# Reading the interface of a minibinder against a transglycosylase SLT domain

An arginine on one of the target's helices stood out at this site, because the starting binder surrounded it with aspartates and packed a tyrosine against it. The target was a transglycosylase SLT domain-containing protein from Pseudomonadota, and the binder was a helical minibinder of 83 residues. All structures and binding outcomes here were predicted from modelled interfaces, not measured.

Target sequence: MTDKLAWGAHVSSAFRTRVRAIGANLGIDPNNLMACMAWESGETFSSSVANMAGSGAVGLIQFMPATAAAMGTTTAKLAALTPVQQLDWVERYFRPYGRLKTLADVYMAILWPAAIGKPMDAVLWSKAVKPTTYRQNAGLDANRDGIITKIECAGKVYAKLEKGLLPEHAA

Starting binder: DDFDEIAAQLSRSLSKSYDPDNPEGFDPEAAREAVRKADAFYDAIDAGDVDRALELMIRDYPRFFRRYFPDEEALRRFLRFMM

Folding the sequences together gives this model.
């Protein structure tokens, strides 16, 4: 059992404590939460980092305006919180999904909840079946074969987990 | 391998703009605009029209340009990678 948290050197000690508590409360490995937040926030762990396509999504897991509204808040209110305060809303976001056992499924809860529990070789989107969604996600199609799989998407957050556990990033 | 990660980050940003498989919860006008912008951009990519793709990236996704690329030549290299 390691006492260091992936990406922990990039956040406050209060943040690390809160993420570990969220992990315990939800039955989620806190390292998996950190990896997903690193990916979603561009490694900034900023509560206010904005979606680069201008959608209004913000923060640690890029809360969508509709998601914020469903939780009873707004992206403006979420962005105004400190990162530690925003973690309370990260916990609220994940609570309905139960005990997410793998990093891939923690990420699927953010990216595409319908894929939670599916095999790693599951097709999420293809040109043939979901052309518009495929097109929006084409950068995740690593081999450009017109098919986006769960493993291709999850690979991005697995890379962030490995990077975050390097001595210069972990704490 | 930065271009693969940048392409994945572009997709992450676009998929957060509108989800055609789960359209409820998005403002309809904003969703139509996001789709129009993404389609125009990807049409240029599919056509191999680097000048048009560059114009559209700067016009429609200026934050993405500023985040990942120091200048237009760097962006052109990335756009060619996408093609």
């Amino acid at each position: 059992m390691t006492d260091k948290l992936a990406w922990g050197a990039h956040v406050s000690s209060a943040f690390r404590t809160r993420v570990r508590a969220i992990g315990a409360n939800l039955g989620i490995d806190p390292n998996n939460l950190m990896a997903c937040m690193a990916w979603e926030s561009g490694e900034t762990f900023s509560s206010s980092v904005a979606n680069m396509a201008g959608s209004g999504a913000v923060g640690l897991i890029q809360f969508m305006p509709a998601t914020a509204a469903a939780m009873g808040t707004t992206t403006a209110k979420l962005a105004a919180l400190t990162p530690v305060q925003q973690l309370d809303w990260v916990e609220r976001y994940f609570r309905p999904y139960g005990r997410l056992k793998t990093l891939a499924d923690v990420y699927m809860a953010i990216l595409w909840p319908a894929a939670i529990g599916k095999p790693m070789d599951a097709v999420l989107w293809s040109k043939a079946v979901k052309p518009t969604t495929y097109r929006q996600n084409a950068g995740l199609d690593a081999n450009r074969d017109g098919i986006i799989t769960k493993i291709e998407c999850a690979g991005k957050v697995y890379a962030k987990l490995e990077k975050g556990l390097l001595p210069e990033h972990a704490a | 391998d930065d271009f693969d990660e940048i392409a994945a980050q572009l997709s992450r940003s676009l998929s957060k703009s509108y989800d055609p498989d789960n359209p409820e919860g998005f403002d309809p006008e904003a969703a139509r605009e996001a789709v129009r912008k993404a389609d125009a951009f990807y049409d240029a990519i599919d056509a191999g029209d680097v000048d048009r793709a560059l114009e559209l990236m700067i016009r429609d996704y200026p934050r993405f340009f500023r985040r990942y690329f120091p200048d237009e030549e760097a962006l052109r290299r990335f756009l060619r990678f996408m093609m």

That arginine was the target's Arg135, met by Asp39, Tyr42, Asp43 and Asp46 on the binder's second helix. The binder's first helix lay against the target's Trp39, Glu40 and the stretch from Gln136 to Gly139, while its fourth covered the target's Met52. A script chose the mutations, always on the binder, and each design was compared with the running best, initially the starting binder.

## Design 1: Met82 to Ala

Carrying Met82 to Ala, the binder was predicted to attach much less firmly. Met82, on the fifth helix, had only grazed the target's Arg144, and the mutant had no reliable pose. So faint a contact did not explain the loss, though the methionine may have supported the binder's own fold.

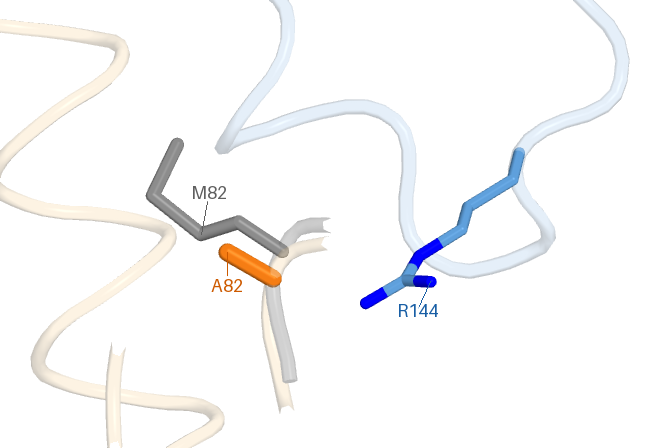
Met82 to Ala, overlaid on the earlier pose near Arg144, with the old side chain gray, the new one orange and target residues blue. Here and below, any dashes link polar atoms that lie close in one sampled model; a bond that most other predictions lack is treated as absent in the text.

## Design 2: Asp21 to Trp

Applied to this binder, Asp21 to Trp was predicted to be highly detrimental to binding. From the loop after the first helix, Asp21 had formed a salt bridge with the target's Lys130, hydrogen-bonded to its Thr133 and packed on its Trp112. The model could not place the mutant with confidence. Tryptophan probably fitted poorly because it put a bulky neutral ring where a small carboxylate had found polar partners.

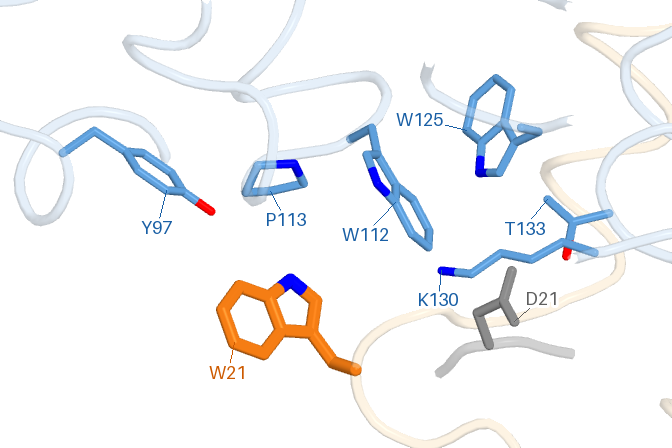
Asp21 to Trp, overlaid on the earlier pose near the target's Trp112, Lys130 and Thr133.

## Design 3: Ser17 to Thr and Ala38 to Ile

Against the running best, Ser17 to Thr with Ala38 to Ile gave stronger predicted binding. Ser17, in the loop, had merely brushed the target, whereas Thr17 packed on the target's Ala53 and Ser55. On the second helix, Ala38 had made no steady contact, but Ile38 reached the target's Arg135 and Gln136. Both mutations added carbon that plausibly filled a gap, so neither could take sole credit.

The first helix also adjusted. The binder's Ser11, Arg12 and Leu14 gained hydrogen bonds, while its Gln9 and Lys16 lost bonds to the target's backbone and its Glu5 stopped packing on the target's Trp39. Both mutations were carried forward.

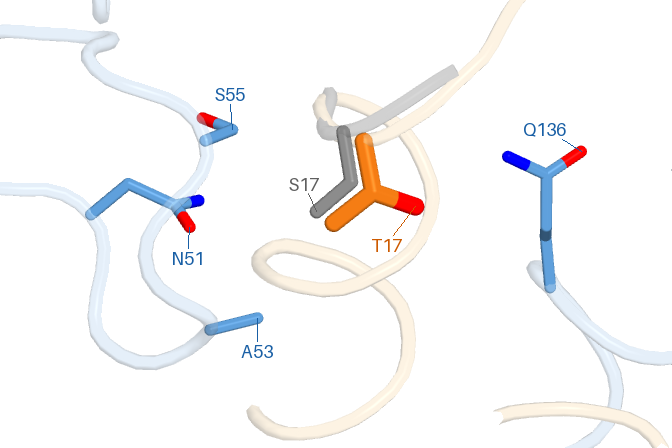
Ser17 to Thr beside the target's Asn51, Ala53, Ser55 and Gln136.

## Design 4: Asp4 to Pro and Met82 to Leu

Per the model, Asp4 to Pro with Met82 to Leu probably lowered affinity a great deal. Asp4 had barely reached the target's Lys156, and Met82 its Arg144, yet no dependable pose emerged. Proline might have disturbed the start of the first helix, or leucine might have been a poor stand-in for methionine. The design could not separate the two.

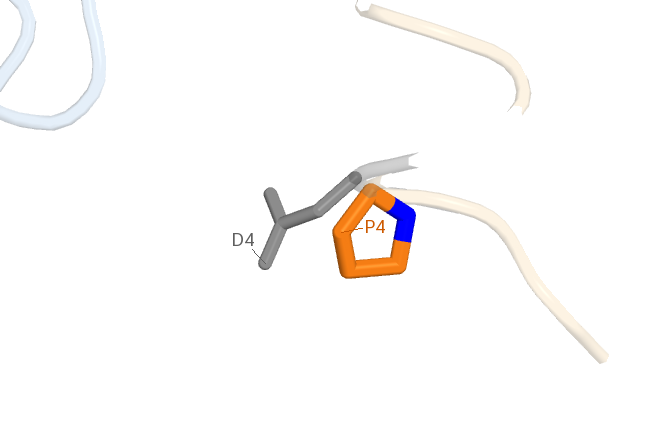
Asp4 to Pro, overlaid on the earlier pose, with no target residue close enough to draw.

## Design 5: Ser15 to Tyr and Phe81 to Asn

Checked in silico, Ser15 to Tyr with Phe81 to Asn looked like a major downgrade. Ser15, on the first helix, had sat just within reach of the target's Leu111, Gln136 and Asn137. Phe81, on the fifth, had hydrogen-bonded through its backbone to the target's Arg144. The mutant's placement was uncertain. Tyrosine may have crowded a space suited to serine, and asparagine may have undermined hydrophobic packing that held the fifth helix in place.

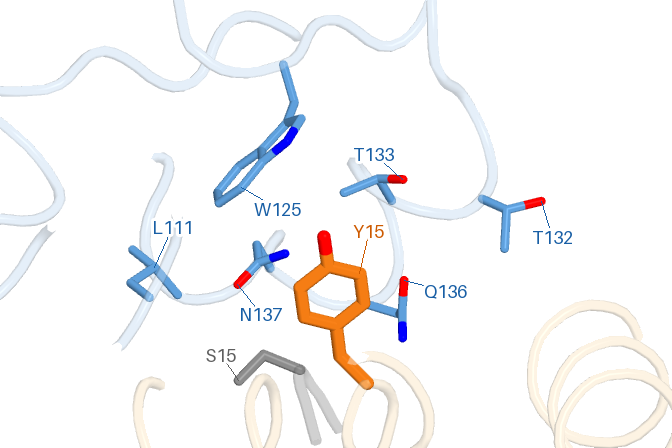
Ser15 to Tyr, overlaid on the earlier pose near the target's Leu111, Gln136 and Asn137.

## Design 6: Gln9 to Ile

With Gln9 changed to Ile, the binder was expected to attach more firmly. Both side chains packed on the target's Trp39 from the first helix, but glutamine had already lost its hydrogen bond there in design 3. A hydrocarbon side chain was probably a better partner for the indole ring than an amide with no such bond to make. Elsewhere, the binder's Asp21 gained a hydrogen bond to the target's Trp112, and its Arg12 lost one to the backbone of the target's Glu40. Ile9 joined the running best.

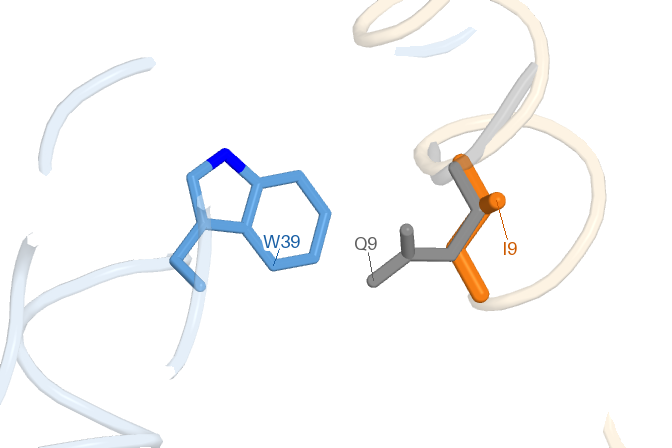
Gln9 to Ile beside the target's Trp39.

## Design 7: Arg63 to Ala and Phe65 to Tyr

Together, Arg63 to Ala and Phe65 to Tyr were predicted to harm binding severely. Both lay on the fourth helix, where Arg63 had packed on the target's Met52 and Phe65 had no steady target contact. No trustworthy pose resulted. Shortening the arginine could have cost packing, or the new hydroxyl could have upset the binder's interior, but this design alone could not say which.

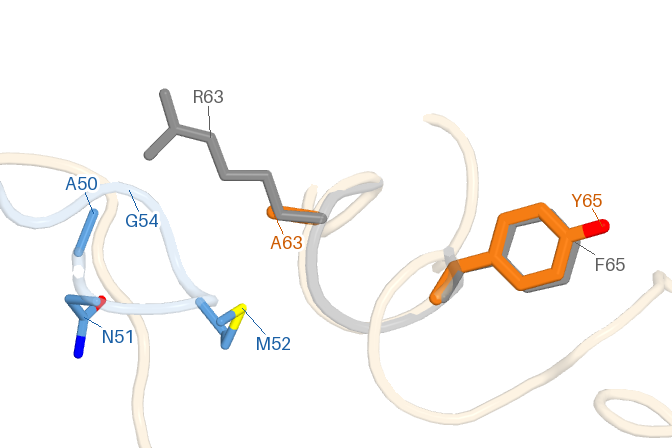
Arg63 to Ala and Phe65 to Tyr, overlaid on the earlier pose near the target's Ala50, Asn51, Met52 and Gly54.

## Design 8: Ala7 to Leu and Tyr18 to His

Ala7 to Leu with Tyr18 to His came out far weaker than the running best in predicted binding. Locally, both looked reasonable. Leu7 packed on the target's Gly139, which alanine had only skimmed, and His18 kept the tyrosine's backbone hydrogen bond to the target's Gln136 while adding packing there.

Farther away, the binder's Ile38 left the target's Arg135, its Phe81 lost the bond to the target's Arg144, and its Asp21 traded the hydrogen bond to the target's Trp112 for packing. The local gains may have come at the cost of the overall fit.

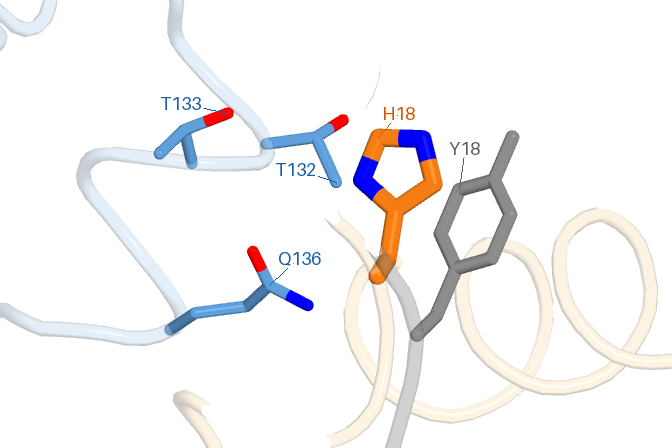
Tyr18 to His beside the target's Thr132, Thr133 and Gln136.

## Design 9: Ser13 to Asp and Met82 to Ala

According to the model, Ser13 to Asp with Met82 to Ala probably cut affinity sharply. The binder adopted a different pose. Asp13, on the first helix, had no steady contact where serine had made a backbone hydrogen bond to the target's Asn51, and Ala82 now packed on the target's Ile148. Since Met82 to Ala had fared badly by itself, the aspartate was not necessarily to blame.

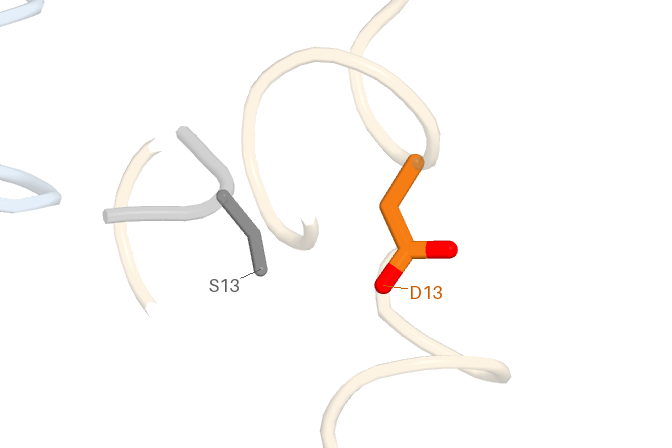
Ser13 to Asp, with the old binder overlaid on the new pose and no target residue close enough to draw.

## Design 10: Asp4 to Glu

In silico, Asp4 to Glu looked like a steep downgrade. Aspartate had faintly touched the target's Gly139 and Lys156, and glutamate grazed only the lysine. The binder's Asp21 also lost its hydrogen bond to the target's Trp112. These small shifts did not account for so large an effect from a mutation that preserved the charge.

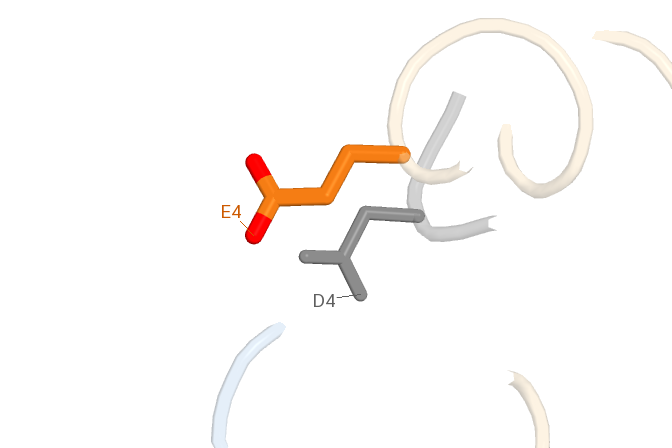
Asp4 to Glu, with no target residue close enough to draw.

## Design 11: Ser13 to Phe and Arg67 to Phe

Bearing Ser13 to Phe and Arg67 to Phe, the binder was predicted to hold on far less firmly. Ser13 had bonded through its backbone to the target's Asn51, and Arg67, on the fourth helix, had packed on its Met52 in the starting design. The mutant had no convincing pose. Both mutations put rigid rings against the same target loop, and either could have crowded it.

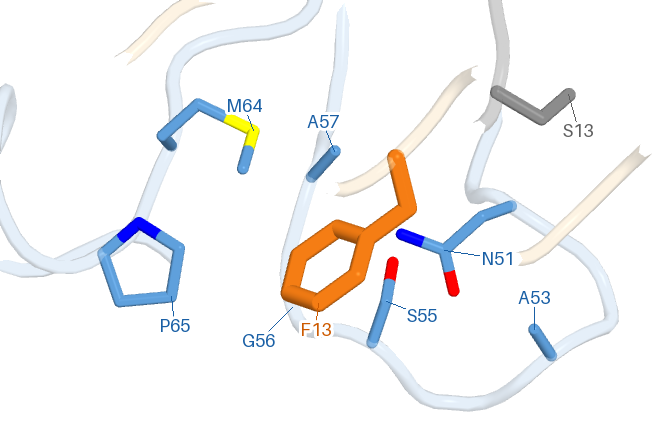
Ser13 to Phe beside the target's Asn51, Ala53, Ser55 and Met64.

## Design 12: Glu5 to His and Ser15 to Leu

On this binder, Glu5 to His with Ser15 to Leu was predicted to be very damaging to binding. Glu5 had formed salt bridges from the first helix to the target's Lys156 and Lys160, which a mostly neutral histidine could not replace. Leucine again added bulk where Ser15 had sat near the target's Asn137. The model found no reliable arrangement, and either lost charge or crowding could have been responsible.

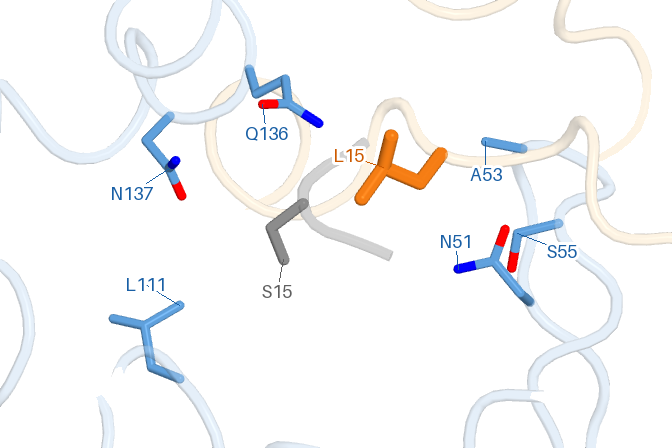
Ser15 to Leu, overlaid on the earlier pose near the target's Leu111, Gln136 and Asn137.

## Design 13: Tyr61 to Phe and Phe81 to Ile

Relative to the running best, Tyr61 to Phe with Phe81 to Ile gave much weaker predicted binding. Tyr61, in a loop, had packed on the target's Ala53. Phe81 had been packing on the target's Arg144 as well as bonding to it through the backbone. The pose became uncertain. Aromatic rings pair well with arginine, which might explain why both designs replacing Phe81 suffered, although each carried a second mutation.

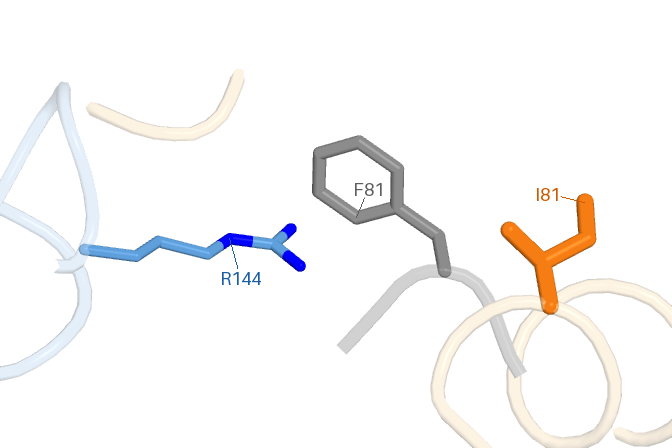
Phe81 to Ile, overlaid on the earlier pose near the target's Arg144.

## Design 14: Asp4 to Glu and Arg12 to Leu

By the model's estimate, Asp4 to Glu with Arg12 to Leu probably reduced affinity greatly. On the first helix, Arg12 had packed on the target's Trp39 and hydrogen-bonded to its backbone. Leucine packed on the target's Trp39 and Glu40 but could not supply that bond. Glu4 remained marginal, and the binder's Glu5 lost its salt bridge to the target's Lys156. Because Asp4 to Glu alone had caused a large drop, the leucine's share was unclear.

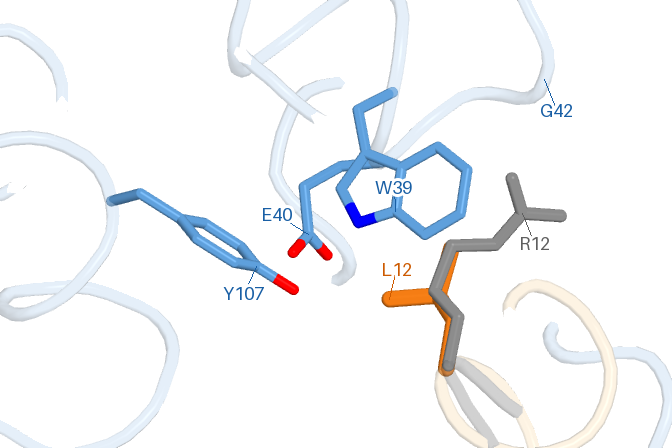
Arg12 to Leu beside the target's Trp39, Glu40, Gly42 and Tyr107.

## Design 15: Arg63 to Ala

Checked computationally, Arg63 to Ala looked like a wash. Alanine still packed on the target's Met52, suggesting that the arginine's length and charge were dispensable. The binder's Tyr68 also gained packing on that methionine, and its Asp21 on the target's Trp112. This pointed to Phe65 to Tyr, alone or in combination, as the trouble in design 7. The running best kept Arg63.

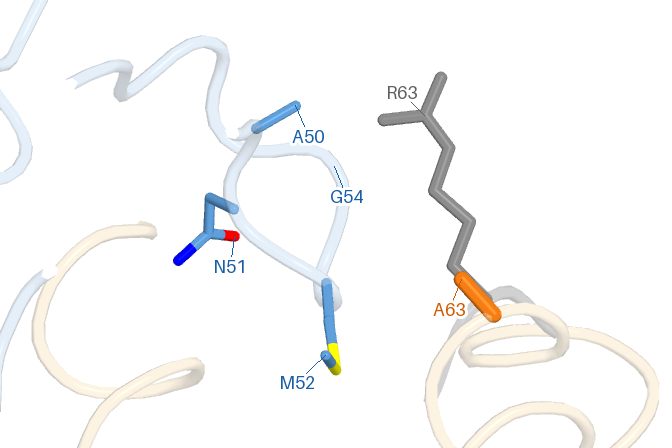
Arg63 to Ala beside the target's Ala50, Asn51, Met52 and Gly54.

## Design 16: Ser13 to Asp and Met57 to Phe

Carrying Ser13 to Asp and Met57 to Phe, the binder was predicted to attach more firmly. Asp13 kept the backbone hydrogen bond to the target's Asn51 and added packing on it. Position 57, on the third helix, made no steady target contact before or after, so any contribution was probably indirect. The binder's Pro20 and Asp21 gained packing on the target's Thr133 and Trp112, respectively, and its Asp39 gained a hydrogen bond to the target's Thr132. Neither mutation was tested alone, but Asp13 could evidently fit here, which cast more suspicion on Ala82 in design 9. Both were kept.

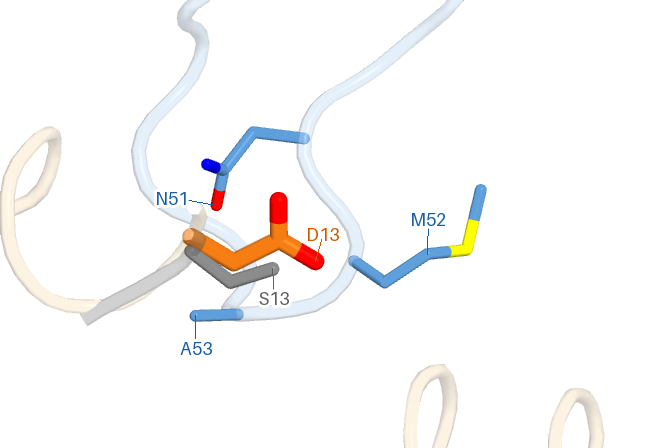
Ser13 to Asp beside the target's Asn51, Met52 and Ala53.

## The final binder

Design 16 was the best overall, combining Ile9, Asp13, Thr17, Ile38 and Phe57. Its predicted binding was far stronger than the starting binder's, and its interface was modelled with confidence.

Final binder: DDFDEIAAILSRDLSKTYDPDNPEGFDPEAAREAVRKIDAFYDAIDAGDVDRALELFIRDYPRFFRRYFPDEEALRRFLRFMM

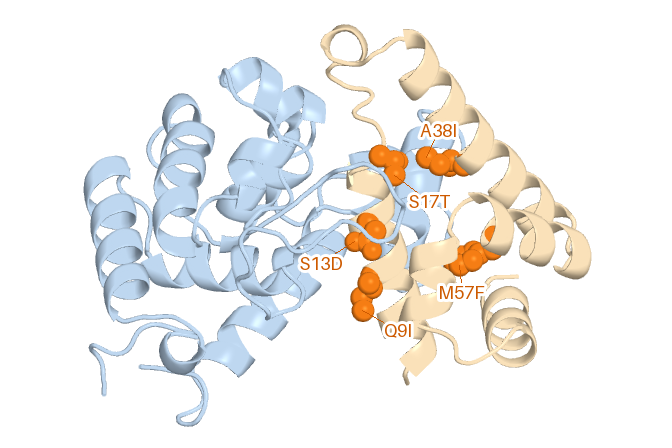
The final complex, with the target pale blue, the binder pale orange and side chains that differ from the start as orange spheres.

## What this target wants from a binder

The predictions favored a hydrophobic side chain at binder position 9, against the target's Trp39, the only gain traced to a single mutation. They also favored modest additions paired across designs: Thr17 with Ile38, reaching the target's Ser55, Arg135 and Gln136, and Asp13, on the target's Asn51, with Phe57.

Much of the modelled interface rested on binder residues that were never varied. Asp39, Asp43 and Asp46 supplied negative charge to the target's Arg135, with Tyr42 packed alongside. Ser11 hydrogen-bonded to the target's backbone around Gln136, Lys16 paired with the target's Glu40, and Phe64 covered the target's Met52, where binder position 63 tolerated either arginine or alanine.

The predictions argued most directly against Trp21, Glu4 and Ala82 in the binder, favoring aspartate at 21 and 4 and methionine at 82. More tentatively, they favored keeping Glu5 for the target's Lys156, Arg12 for its Trp39, a small polar Ser15 for its Asn137, Phe81 for its Arg144, and Phe65 despite its lack of steady target contact. Extra bulk at 15 was best avoided, as was assuming that a residue at the edge of the interface was free to change.